Q: A methionine on one of the target's helices lies against the nanobody's framework, outside the usual binding loops. What does the rest of the site look like? The target is a DUF3037 domain-containing protein from Cytophagales, possibly just one domain of it.

Target sequence: MASPFFVRIDYGQGFLVVVLGCMATGEVRWQRRFPAVLWEMLPPEDTADLLADAFFLEHPHMANDALFRARFSADLQLALESYPAQAY

Starting nanobody: QVQLVESGGGLVQPGGSLRLSCAASGFTISNYDMYWVRQAPGKGPEWLSHMGVLTGEKKYTDSVKGRFTISRDNAKNTLYLQMNSLKPDDTAVYYCVALDLRRTENLYWGQGTQVTVSS

Predicted starting complex, target first:
């Protein structure tokens, strides 16, 4: 079973800050900064795929967990869609 | 140091074709997510095409799908954009863009190459 996690995306200083954390403890497990200009140019699905690919490049042992991968990508896309800059 | 240099732009009539090149130095192009982006006068930048590092999948924005083709030659460390059936609305400066998924804060842009579609 995959451990419960949360995804949060913050915006600041021209970057998205992507956070993956443990739901039970609130501990940050992974954090990365991405140029906001890519987020502004790309569809949300493509941005989520890009962010997920960055995570799995660092955690290749998790890439075969299809349930985790699908949930992580979906949560990333939902978080990205909550920002008004993507309203076009 | 990372450098991207676009070439192949110019003046072409509607319906014509051009092939843009992006020569990369300071890094191996097959290890990076690669993009074509354009900026028309008075408009914001518009992504056109993307070649992903992990899968090599090619993606296109709807307005160029079927007319433009992204490709790369790893031996020449060069990215290409074949543009067919060009329209006046394709007039813009075209940029090659690279992102290292391991150091995602760094986004590298070329200087751009001008494409003008006019009769």
């Amino acid at each position: 079973m995959a451990s419960p996690f949360f995804v949060r995306i913050d915006y600041g200083q021209g970057f998205l800050v992507v956070v993956l954390g443990c739901m039970a403890t609130g501990e940050v497990r992974w954090q990365r900064r991405f140029p906001a200009v890519l987020w502004e140019m790309l569809p949300p699905e493509d941005t989520a795929d890009l962010l997920a690919d960055a995570f799995f490049l660092e955690h290749p042992h998790m890439a075969n967990d299809a349930l985790f991968r699908a949930r992580f990508s979906a949560d990333l896309q939902l978080a990205l869609e909550s920002y008004p800059a993507q309203a076009y | 140091q990372v450098q991207l240099v676009e070439s192949g732009g110019g003046l072409v009539q509607p319906g014509g074709s051009l092939r843009l090149s992006c020569a990369a130095s300071g890094f191996t192009i097959s290890n990076y997510d690669m993009y074509w982006v354009r900026q028309a006068p008075g408009k914001g930048p518009e992504w056109l095409s993307h070649m992903g590092v992990l899968t090599g999948e090619k993606k296109y924005t709807d307005s160029v799908k079927g007319r433009f083709t992204i490709s790369r030659d790893n031996a020449k460390n060069t990215l290409y954009l074949q543009m067919n059936s060009l329209k006046p609305d394709d007039t813009a400066v075209y940029y090659c863009v690279a992102l290292d998924l391991r150091r995602t804060e760094n986004l590298y842009w070329g200087q751009g190459t001008q494409v003008t579609v006019s009769s």

A: That methionine is M41, numbering each chain sequentially rather than by an antibody scheme. The target also offers nonpolar L38, L42 and L50, acidic D46, D49 and D53, and a strand around R33 that hydrogen-bonds to CDR3. All structures and outcomes here are computed, not measured. Each mutant is compared with the parent, the best design so far.

Q: What happens with L54N in CDR2, together with R102Y and T104Q in CDR3?

A: Predicted affinity decreases sharply. In the parent, binder L54 rests against target D53, R102 meets target L57, and T104 hydrogen-bonds to the backbone of target R33. The mutant cannot be placed reliably, and no single mutation can be blamed.

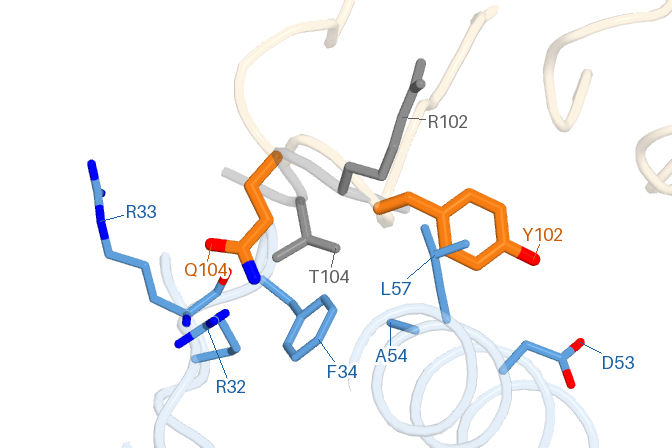
R102Y and T104Q are shown near target R33, F34 and L57, with old side chains gray, new ones orange and target residues blue. These views use one predicted model apiece and draw its polar contacts as dashes; the discussion ignores those that don't recur across predictions.

Q: And Y35E, in CDR1?

A: It is far less likely to bind, by the model. Binder Y35 lies against target L38 and L42, whereas the glutamate mutant has no dependable docked position. Burying a charge beside those leucines is probably costly.

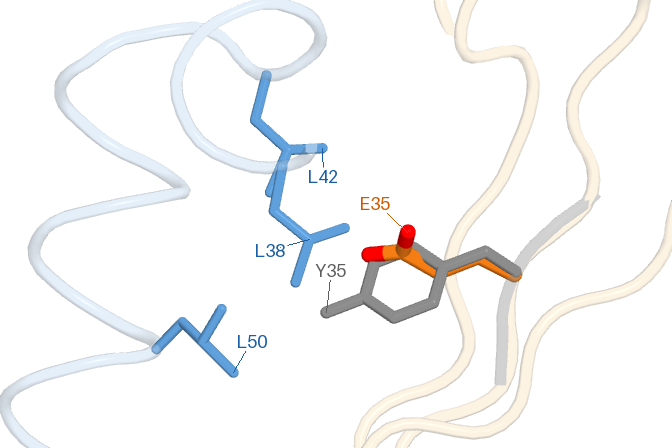
Y35E is laid onto the parent's pose beside target L38, L42 and L50.

Q: What does L54H do alone?

A: Predicted affinity is about unchanged, so the parent stays. The leucine sits against target D53 and the histidine only grazes it, suggesting that this contact contributes little.

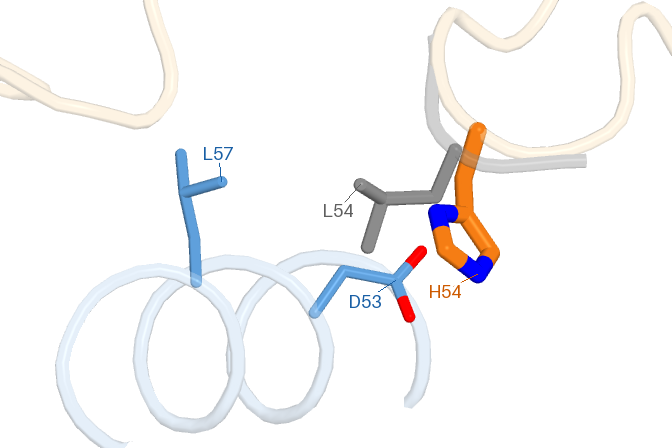
L54H is shown with target D53 and L57.

Q: How about G52K, also in CDR2?

A: The modelled interaction gets stronger, and this mutant becomes the parent. Glycine made no consistent contact, while lysine forms salt bridges with target D49 and D53. These aspartates lie about one helical turn apart, a plausible fit for a long, flexible side chain with a positive tip.

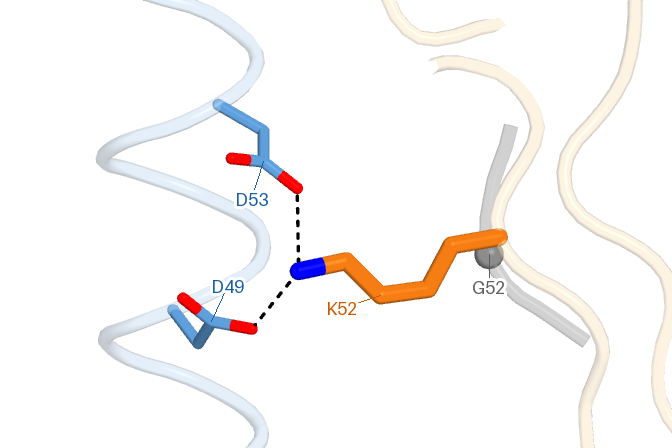
G52K is shown with target D49 and D53.

Q: What comes of combining D33G in CDR1 with L101Y and T104N in CDR3?

A: This is a much poorer predicted binder. In the parent, binder D33 brushes target L50, L101 lies across target L50, D53 and A54, and T104 bonds to the target's R33 backbone. No trustworthy arrangement emerges for the mutant, so the cause is unresolved.

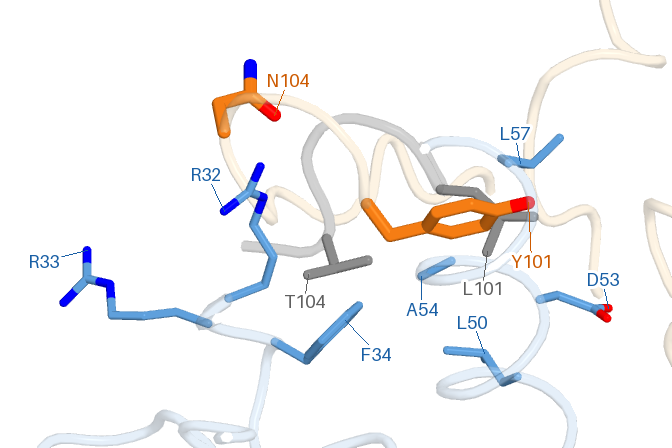
L101Y and T104N are shown with target R33, F34, L50, D53 and A54.

Q: And L99H, in CDR3?

A: Predicted affinity increases, and H99 is carried forward alongside K52. The leucine touched target L38 and L50. Histidine keeps L38 and exchanges L50 for target F34, which binder T104 now contacts too. A flat ring may fit better beside that phenylalanine and help settle CDR3 against the strand.

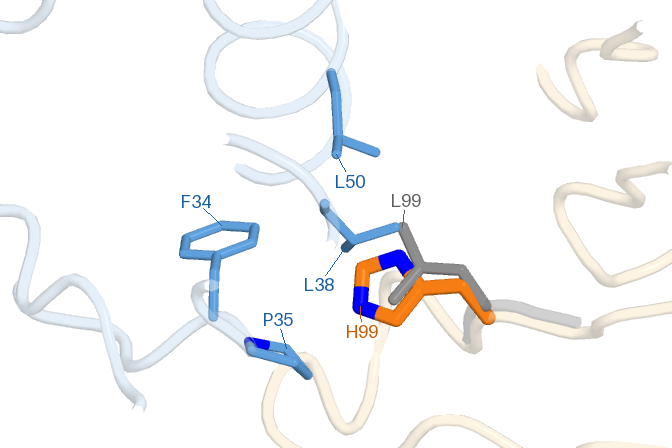
L99H is shown among target F34, P35, L38 and L50.

Q: What about T104S by itself?

A: The modelled interaction gets weaker. Serine keeps both the hydrogen bond to the target's R33 backbone and the contact with target F34, and binder L101 even gains contact with target L50. The contacts don't explain the decline, though threonine's extra methyl group might steady the loop.

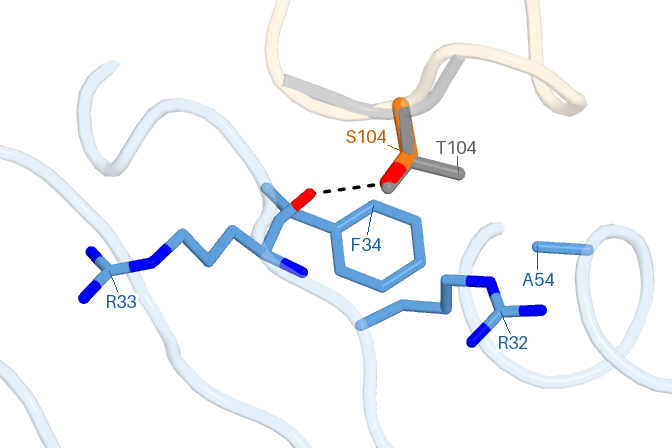
T104S is shown with target R32, R33, F34 and A54.

Q: How do L54Y and K58L in CDR2 fare with R102I in CDR3?

A: They make a better predicted binder, and all three enter the parent. Where leucine met only target D53, binder Y54 also reaches target F56 and L57. Binder position 58 has no lasting contact before or after, I102 only skims the target L57 that arginine leaned on, and binder L101 loosens from target D53. The tyrosine's broader reach is a plausible explanation, but no mutant isolates it.

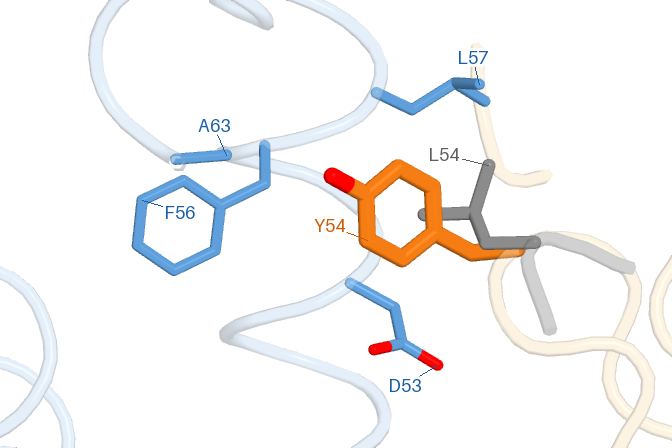
L54Y is shown with target D53, F56, L57 and A63.

Q: What does Y35P do?

A: Predicted affinity falls steeply. Proline gives up the tyrosine's contacts with target L38 and L42, and binder W47 loses target P43. Binder K52 switches its salt bridge from target D53 to D49, and Y54 gains target A63. Proline probably leaves a gap beside the leucines, and may distort the nanobody's strand.

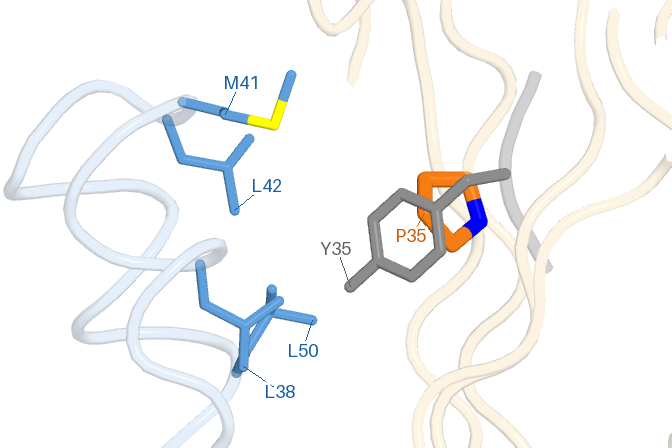
Y35P is shown with target L38, M41, L42 and L50.

Q: And Y35L, K59F and E105W, one in each CDR?

A: By the model, this mutant is much less likely to bind. The parent has Y35 against the target's leucines, K59 salt-bridged to target D46 and D49, and E105 against target F15 and R33, pairing backbone to backbone with the latter. Phenylalanine cannot form those salt bridges, but without a reliable mutant complex or matching single mutants, the effects cannot be separated.

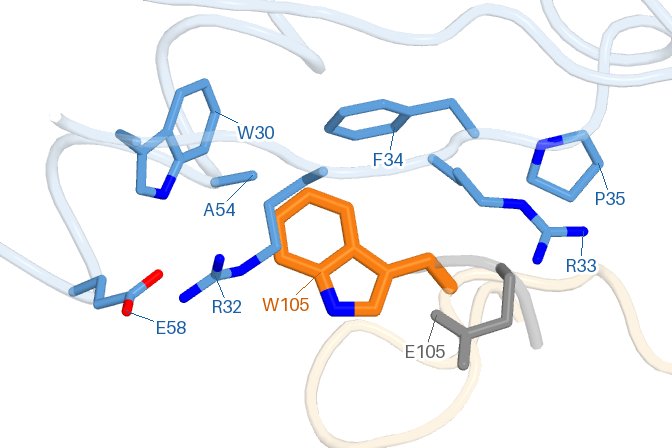
E105W is laid onto the parent's pose near target W30, R32, R33 and F34.

Q: What about L107Y, in CDR3?

A: The modelled interaction gets much weaker. Binder L107 nestles against target P35 and L38. Tyrosine keeps P35 but meets target V37 instead of L38. Binder Y35 also loses target L38, although H99 gains target L50. The larger ring seems to disturb the fit around L38.

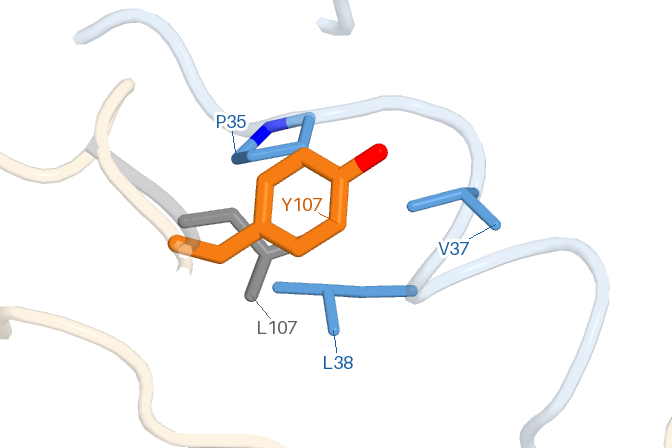
L107Y is shown with target P35, V37 and L38.

Q: How does L101I turn out?

A: It is a poorer predicted binder. In this parent, L101 only lightly touches target L50, D53, A54 and L57, and isoleucine settles onto L57. Elsewhere, binder K59 loses its salt bridge to target D49, and binder E57 approaches the like-charged target D46, while a similar pairing of binder D33 with target D53 disappears. The different branching may shift the nanobody along the acidic helix.

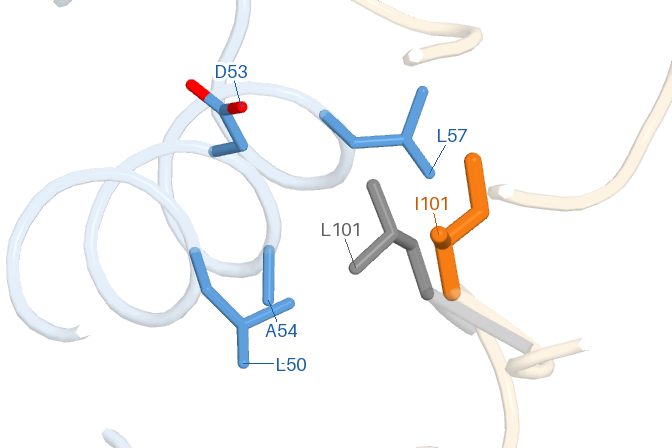
L101I is shown with target L50, D53, A54 and L57.

Q: And Y35M?

A: Predicted affinity holds roughly level, and the parent keeps its tyrosine. Methionine retains target L38 but not L42, while binder H99 and L101 gain target L50, and L101 also gains target D53. Set beside glutamate and proline, this suggests that a sizeable, largely nonpolar side chain can serve here without being aromatic.

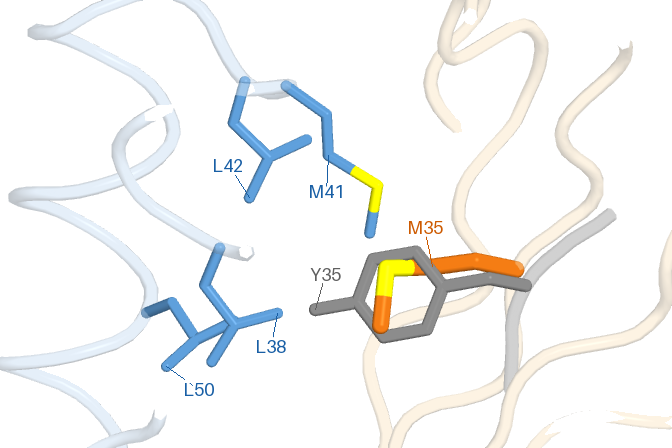
Y35M is shown with target L38, M41, L42 and L50.

Q: What happens when Y35F and T104S accompany T55I in CDR2?

A: Predicted affinity decreases greatly. Binder F35 keeps target L38 but trades L42 for L50. Binder I55 makes a backbone hydrogen bond to target D53, which threonine only grazed, and S104 preserves its position's contacts. Binder K52 now leans on target D49 and L50 but loses its salt bridge to D53. Binder K59 loses its bridge to target D49, W47 loses target P43, and D33 gains target L50. The missing bridges may matter, and T104S was unfavorable alone in an earlier parent, but each mutation's share is unknown.

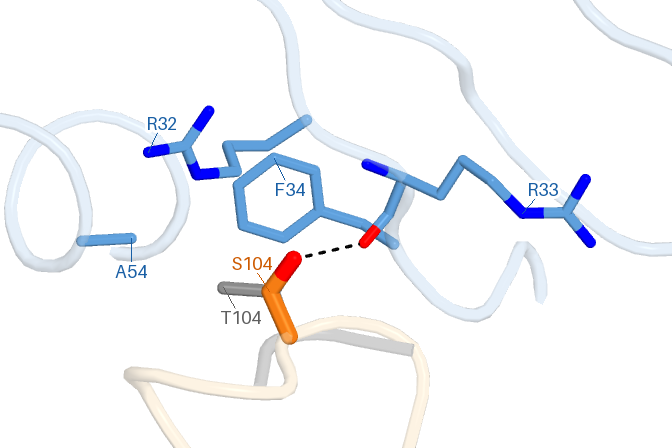
T104S is shown beside target R32, R33, F34 and A54.

Q: What does L107E do?

A: It gives a far poorer predicted binder. Glutamate still touches target P35, as binder H99 now does, but it loses target L38. Tyrosine lost the same contact, so this nonpolar spot appears to suit leucine's shape and lack of polarity.

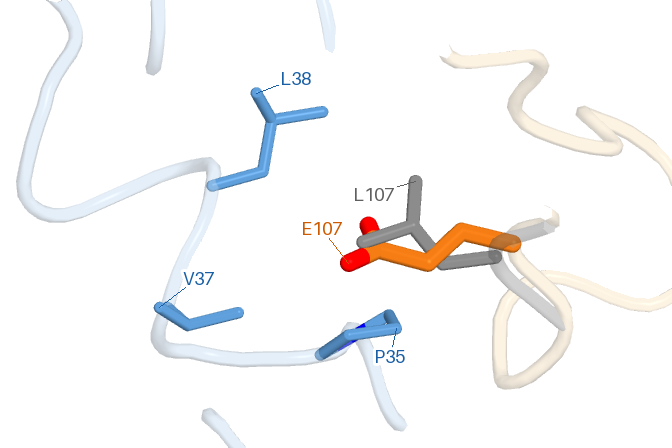
L107E is shown with target P35, V37 and L38.

Q: How about T55D?

A: The modelled interaction stays about as strong, and the mutation is not kept. Threonine's faint contact with target D53 disappears, binder E57 comes near the like-charged target D49, and binder L101 settles against target L57. Position 55 seems peripheral, which could explain why an acid is tolerated so near an acidic helix.

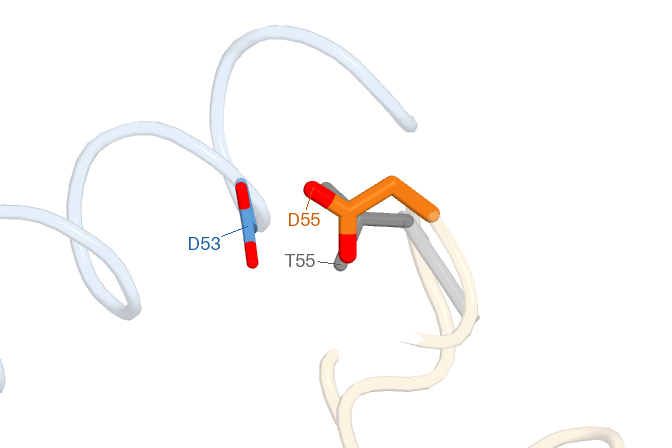
T55D is shown with target D53.

Q: And D33Q, L101Q and L107W together?

A: The model makes this mutant far less likely to bind. The mutations remove binder D33's charge from beside target D53, but also replace L101, lightly touching that helix, and L107, seated on target P35 and L38. No convincing complex is predicted. Trouble from tryptophan would fit the other results at position 107, though it is not isolated here.

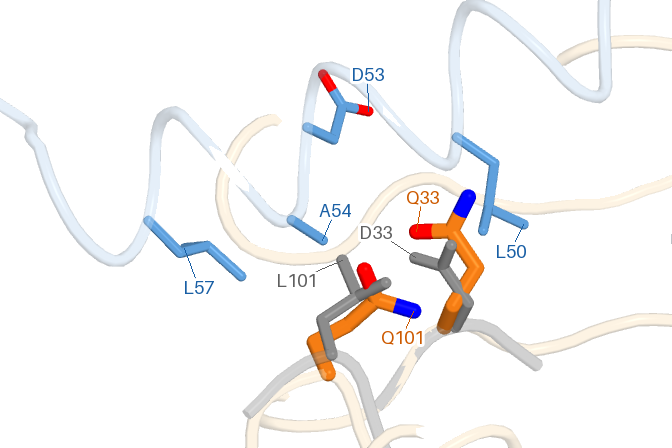
L101Q and D33Q are shown with target L50, D53, A54 and L57.

Q: Which design is best overall?

A: The one carrying G52K, L54Y, K58L, L99H and R102I. It is a far better predicted binder than the starting nanobody, with moderate confidence in its modelled interface.

Final sequence: QVQLVESGGGLVQPGGSLRLSCAASGFTISNYDMYWVRQAPGKGPEWLSHMKVYTGELKYTDSVKGRFTISRDNAKNTLYLQMNSLKPDDTAVYYCVAHDLIRTENLYWGQGTQVTVSS

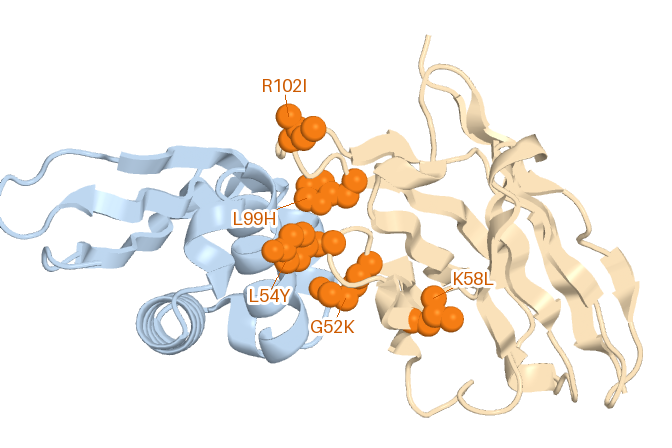
The whole final complex is shown with the target pale blue, the binder pale orange and side chains that differ from the start as orange spheres.

Q: So what does this target want from a binder?

A: The predictions favor positive charge facing the target's acidic helix, with binder K52 paired to D53 and binder K59 to D46 and D49. Nearby, binder Y54 spreads an aromatic ring over target D53, F56 and L57, though its support comes only from a combined mutant.

They also favor well-fitted nonpolar cover around target L38, from tyrosine or methionine at binder position 35 and leucine at 107. The framework's V37 and W47 cover target M41, but were never varied. Along the target's strand, the preferred binder has H99 against F34, threonine rather than serine at 104, and hydrogen bonds from T104 and the E105 backbone to the target's R33 backbone.

The predictions argue against glutamate or proline at binder position 35, tyrosine or glutamate at 107, and isoleucine at 101. More broadly, they suggest avoiding mutations that uncover target L38 or cost salt bridges to the acidic helix.